Engineer: How does a small protein grip a surface where many arginines sit among aromatic, aliphatic and acidic side chains? That is the problem at this site on a putative endonuclease from Oceanospirillaceae.

The target sequence is: MDTGKLTAMQQWYVYILRCADSSFYTGVTTDPKRRLREHNECNRLGARYTRARRPVTMIWCETQADRAAALRREYAIKQMRRAAKQRLVASGGIGLAVSAESE

The starting minibinder, 91 residues long, is: NEEDEKLEEEFLDDLIKLLRKELEKGNEEAALFAYDMFEARGKKKLGEKVIRLILAGNFDKALKIIKNFLRKIVDHDDAPDELIAWLKEQQ

Analyst: Every structure and outcome here is computed, and none is measured. The starting binder meets the target through helices 1, 2 and 5 and the loop before helix 5.

Engineer: The first design is A79F, in helix 5, where the binder's Ala79 only grazes target Leu71. Does it impair binding?

Analyst: Yes, predicted binding is impaired. The variant cannot be placed on the target with confidence, so there are no contacts to explain why. The start remains the reference, meaning the best design so far, on which each new one is built.

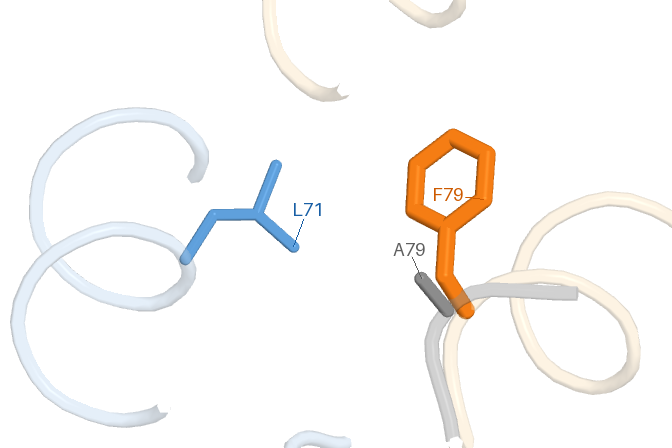
A79F is shown near target Leu71, with the old side chain gray, the new one orange and target residues blue. Dashes in these pictures mark polar contacts in a single prediction; the description keeps to bonds found in a majority of the models.

Engineer: The binder's loop residue Asp77 forms a salt bridge with target Lys78 and lies close to target Glu74. Is binding worse or better with D77S?

Analyst: Far better, as predicted, and this becomes the reference. Ser77 gives up the bridge and hydrogen-bonds to Glu74, while binder Phe11 gains contact with target Leu45. Exchanging repulsion between two carboxylates for a hydrogen bond probably outweighs the lost ion pair.

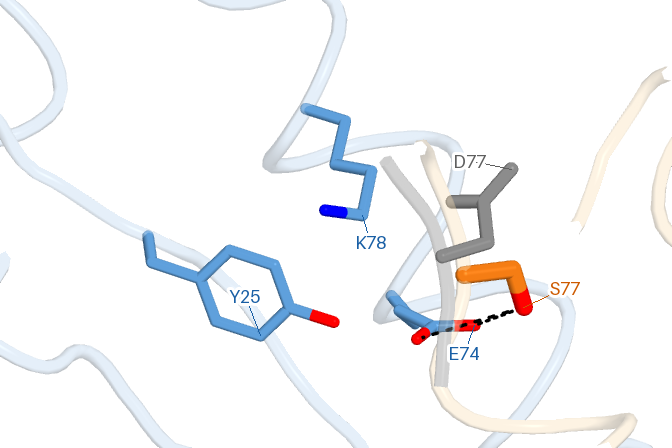
D77S is shown with target Tyr25, Glu74 and Lys78.

Engineer: Binder Met37, in helix 2, brushes target Leu71, and binder Ile84, in helix 5, brushes target Leu45. Describe how a design with M37I and I84Y binds.

Analyst: It is predicted to bind more tightly than the reference, so both replacements carry forward. Ile37 still only brushes Leu71, whereas Tyr84 packs against Leu45. The ring may cover more nonpolar surface, but the two changes come together and neither can take the credit alone.

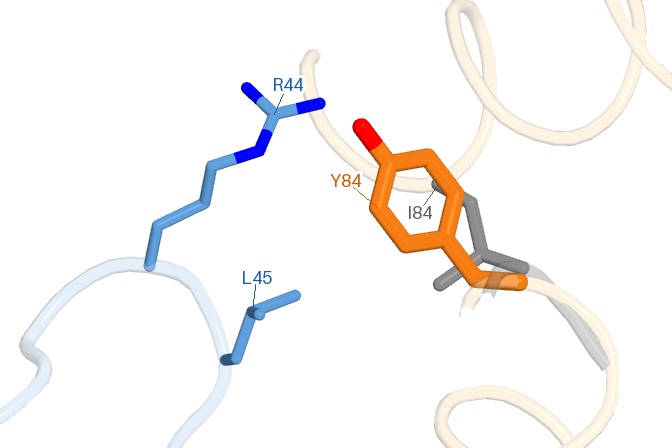
I84Y is shown with target Arg44 and Leu45.

Engineer: Binder Tyr84 now rests on target Leu45, and binder Trp86 just reaches target Gln10. Does a design with Y84F and W86F bind less or more avidly?

Analyst: About equally avidly in the prediction, so the reference stands. Phe84 keeps the Leu45 contact, and Phe86 has no lasting partner on the target. This suggests that neither the tyrosine hydroxyl nor the light touch on Gln10 is essential.

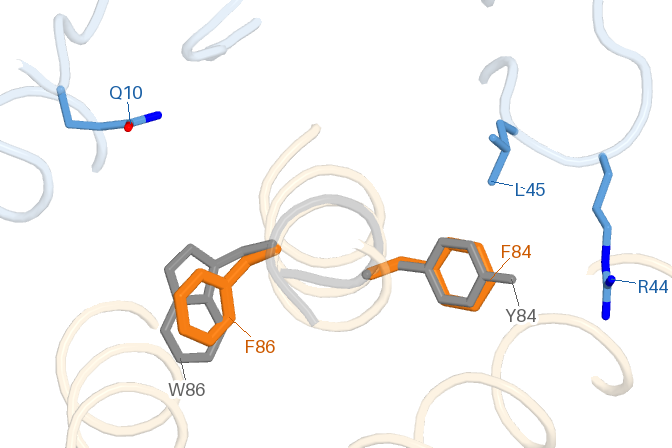
Y84F and W86F are shown with target Gln10, Arg44 and Leu45.

Engineer: In the binder's loop, Asp75 packs and pairs its charge with target Arg48, and His76 makes a backbone hydrogen bond to target Lys78. Are D75P and H76Y together a help, a hindrance or neither?

Analyst: Neither, really, as modelled, and they are not kept. Pro75 lies against Arg48 without a salt bridge, and Tyr76 retains the backbone bond. Binder Asp78 also loses its close approach to target Glu74, which might offset the missing bridge.

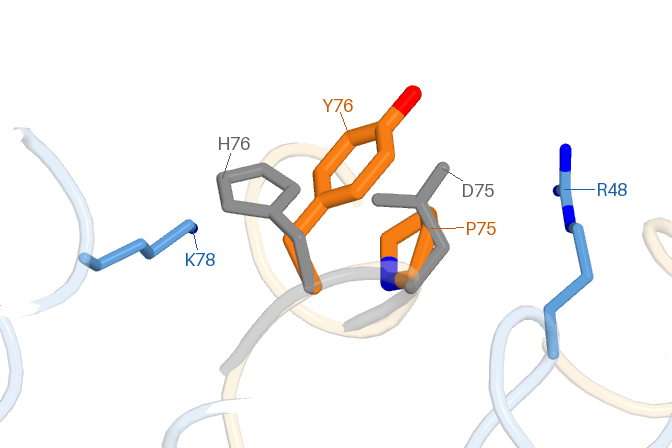
D75P and H76Y are shown with target Arg48 and Lys78.

Engineer: Binder Ser77 hydrogen-bonds to target Glu74. Is S77D, which restores the aspartate in the present reference, worth pursuing?

Analyst: No, it is predicted to bind worse, and serine stays. Asp77 recovers the salt bridge with target Lys78, and binder Arg41 gains a hydrogen bond to the backbone of target Leu71. But the acid again sits beside Glu74, and that repulsion seems to cost more than these contacts return.

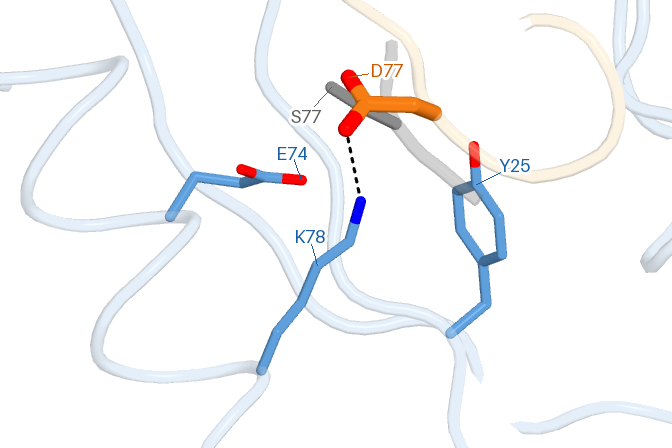
S77D is shown with target Tyr25, Glu74 and Lys78.

Engineer: In helix 5, binder Asp81 lies against target Arg35 and forms a salt bridge with it. Does D81Y impair binding?

Analyst: No, it improves predicted binding and gives the new reference. Tyr81 loses the bridge but still packs against Arg35, and extends to target Leu45 and Ala47. An aromatic ring can lie along an arginine while covering nonpolar neighbours, and that broader contact likely explains the gain.

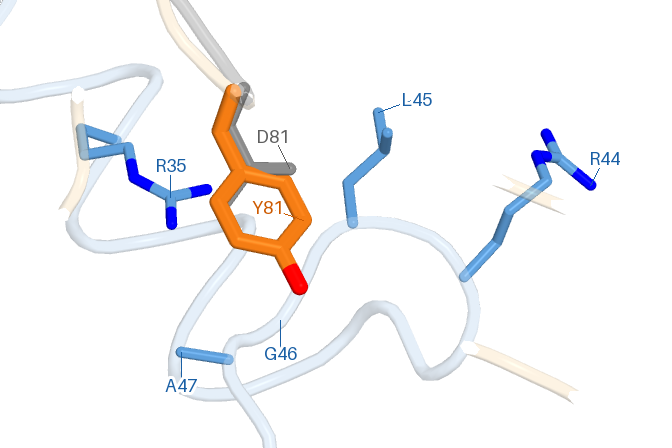
D81Y is shown with target Arg35, Arg44, Leu45, Gly46 and Ala47.

Engineer: Binder Arg41, in helix 2, leans on target Tyr75. Is binding worse or better with R41Q?

Analyst: Neither; computed binding is about unchanged, and the reference keeps arginine. Gln41 leans on the same ring, so this contact apparently does not need a positive charge.

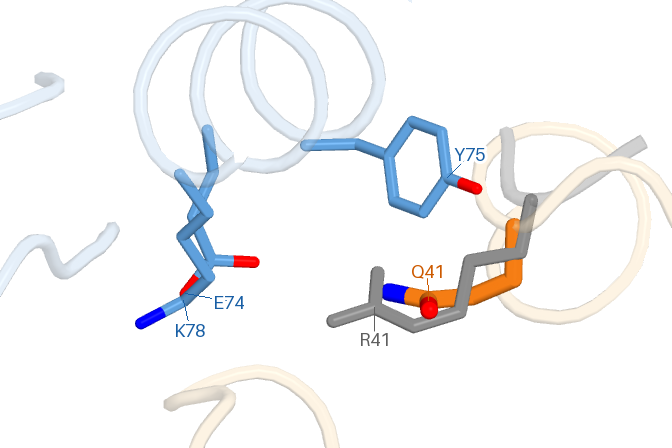
R41Q is shown with target Glu74, Tyr75 and Lys78.

Engineer: In the same helix, binder Asp36 makes a salt bridge with target Arg67. How does the D36P design compare?

Analyst: It is expected to bind more weakly than the reference and is set aside. Pro36 touches target Ala68, and binder Phe33 gains a backbone hydrogen bond to Arg67. However, the bridge at position 36 disappears, as do those from binder Glu29 to Arg67 and binder Glu39 to target Arg72. Proline lacks both the charge and a backbone NH, so it may also distort the helix.

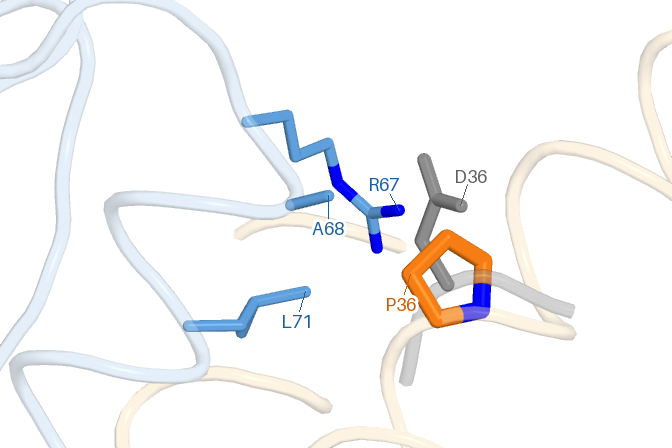
D36P is shown with target Arg67, Ala68 and Leu71.

Engineer: Binder Asp36 pairs with target Arg67, and one turn along, Ala40 sits against target Leu71 and Arg72. Does a design with D36R and A40L bind less or more avidly?

Analyst: Far less avidly, by prediction, so the reference holds. Arg36 scarcely reaches Leu71, while Leu40 contacts target Ala68, Leu71 and Arg72. Binder Phe33 loses target Trp12, binder Glu39 loses its bridge to Arg72, and binder Asp78 stops packing against target Arg35. Repulsion from Arg67, crowding by leucine or both could be responsible.

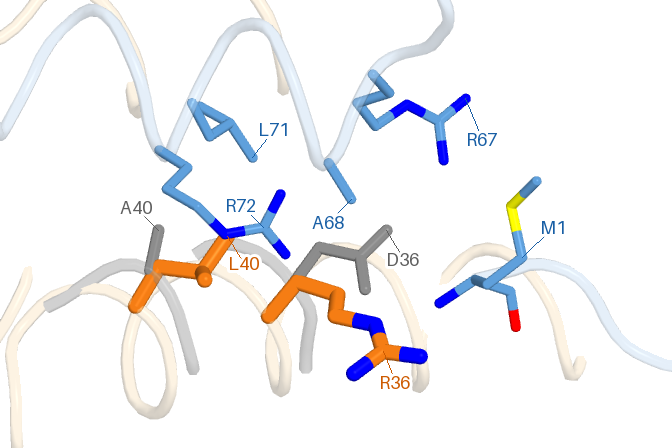
D36R and A40L are shown with target Arg67, Ala68, Leu71 and Arg72.

Engineer: D36E lengthens the binder acid that pairs with target Arg67. What is your verdict: help, hindrance or neither?

Analyst: Neither, in the predictions, and aspartate stays. Glu36 preserves the salt bridge and adds contact with target Ala68. Alongside the proline and arginine designs, this suggests that negative charge matters more here than exact length.

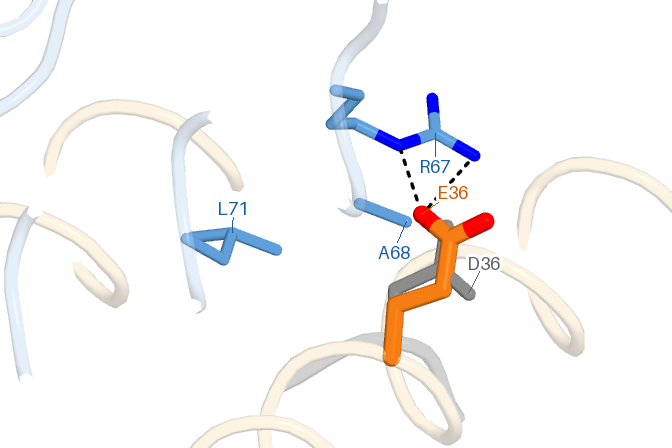
D36E is shown with target Arg67, Ala68 and Leu71.

Engineer: Binder Leu7, in helix 1, skims target Asn43 and Arg51. Is L7I worth pursuing?

Analyst: Not for binding, which is predicted to be much the same, so leucine remains. Ile7 skims those residues and target Arg44. The position is probably too peripheral for a change in branching to register.

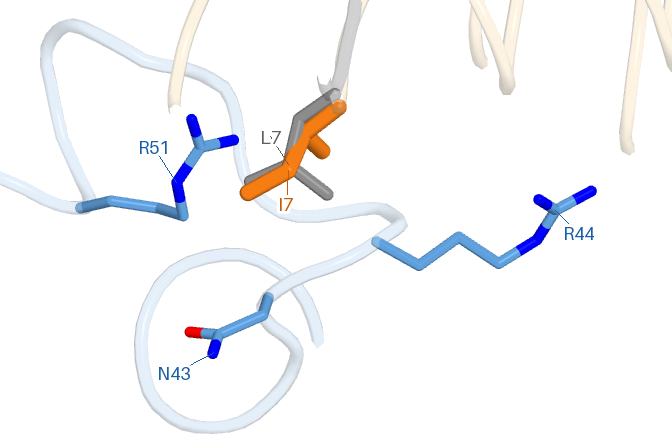
L7I is shown with target Asn43, Arg44 and Arg51.

Engineer: Binder Glu39, in helix 2, forms a salt bridge with target Arg72. Does reversing its charge with E39K impair binding?

Analyst: No; modelled binding is left intact, and the reference is unchanged. Lys39 makes no persistent target contact. The bridge seems dispensable, perhaps because it is exposed and a flexible lysine can turn toward water.

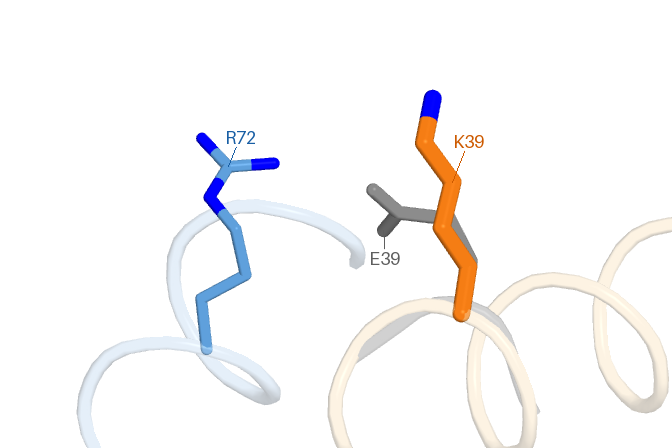
E39K is shown with target Arg72.

Engineer: Binder Glu8, in helix 1, packs against target Arg48 in a salt bridge, and binder His76 has its backbone bond to target Lys78. Is binding worse or better with E8Y and H76Y?

Analyst: Neither; the prediction is about level, and the pair is not kept. Tyr8 rests on Arg48 and hydrogen-bonds to its backbone, possibly making up for the lost bridge. Tyr76 maintains the bond to Lys78.

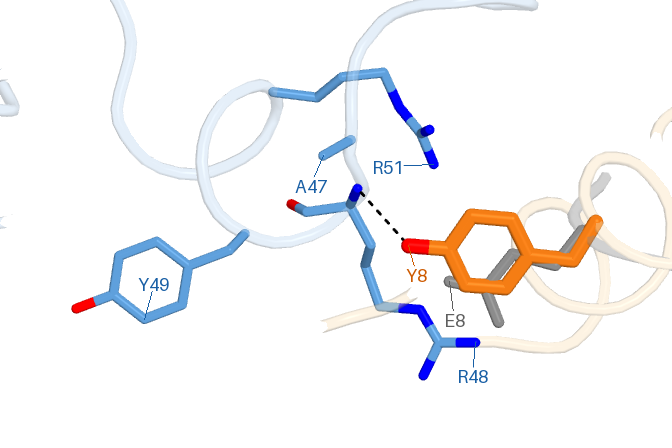
E8Y is shown with target Ala47, Arg48, Tyr49 and Arg51.

Engineer: Now take H76Y alone, at the binder position whose backbone bonds to target Lys78. Describe how that design binds.

Analyst: It is computed to bind much as the reference does, so histidine stays. The bond persists, presumably because it does not involve the binder's side chain. This also makes it less likely that H76Y masks a large effect in either paired design.

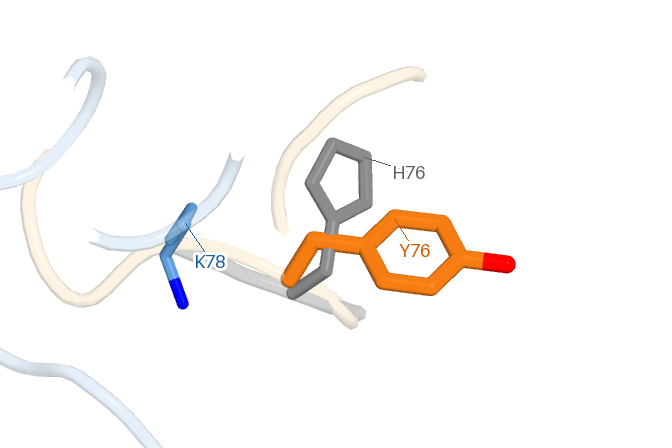
H76Y is shown with target Lys78.

Engineer: Binder Leu32, in helix 2, has only glancing contact with target Arg67. Does the L32Q design bind less or more avidly?

Analyst: About equally avidly, as modelled, and it is not adopted. Gln32 is just as marginal to Arg67, so its polar amide probably has little to engage.

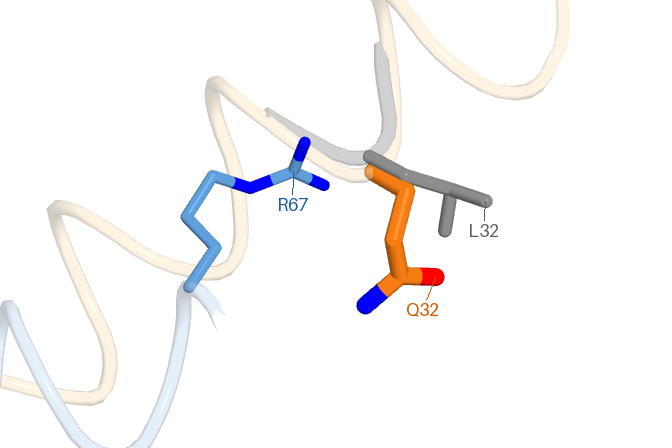
L32Q is shown with target Arg67.

Engineer: Which design is best overall?

Analyst: The one carrying M37I, D77S, D81Y and I84Y. It is predicted to bind far better than the start, with a confidently modelled interface.

Its sequence is: NEEDEKLEEEFLDDLIKLLRKELEKGNEEAALFAYDIFEARGKKKLGEKVIRLILAGNFDKALKIIKNFLRKIVDHSDAPYELYAWLKEQQ

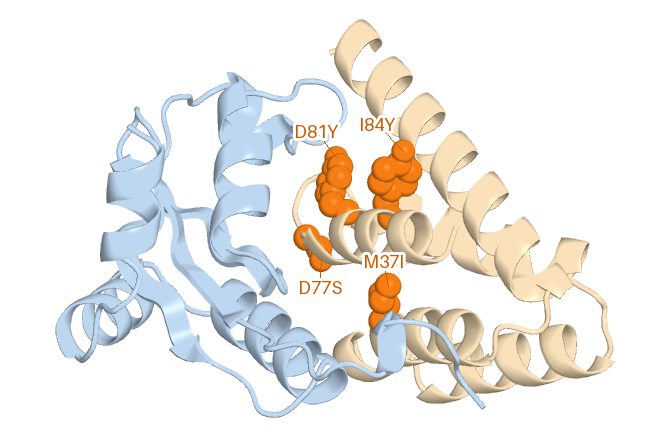
The whole final complex is shown with the target pale blue, the binder pale orange and the side chains that differ from the start as orange spheres.

Engineer: What does this target want from a binder?

Analyst: The predictions favor acids at selected positions, combined with aromatic packing. Binder position 36 suits aspartate or glutamate facing target Arg67, while position 77 suits a neutral serine that bonds to target Glu74. Tyrosine at binder position 81 spans target Arg35, Leu45 and Ala47. A ring at binder position 84 also covers Leu45, though its benefit is not separated from that of M37I.

Other contacts are never varied directly, so their importance is inferred from the structure. Binder Asp78 hydrogen-bonds to target Tyr15, Tyr25 and the Val28 backbone, and pairs with Arg35. Binder Glu82 engages target Thr29, Thr30 and Arg34, and binder Phe33 lies against target Trp12 and Arg67. By contrast, the salt bridges from binder positions 8, 39 and 75 appear replaceable.

The predictions argue against an acid at binder position 77, phenylalanine at 79, proline at 36, and arginine at 36 combined with leucine at 40. Even on this arginine-rich surface, they favor choosing each side chain for all its neighbours over adding every possible salt bridge.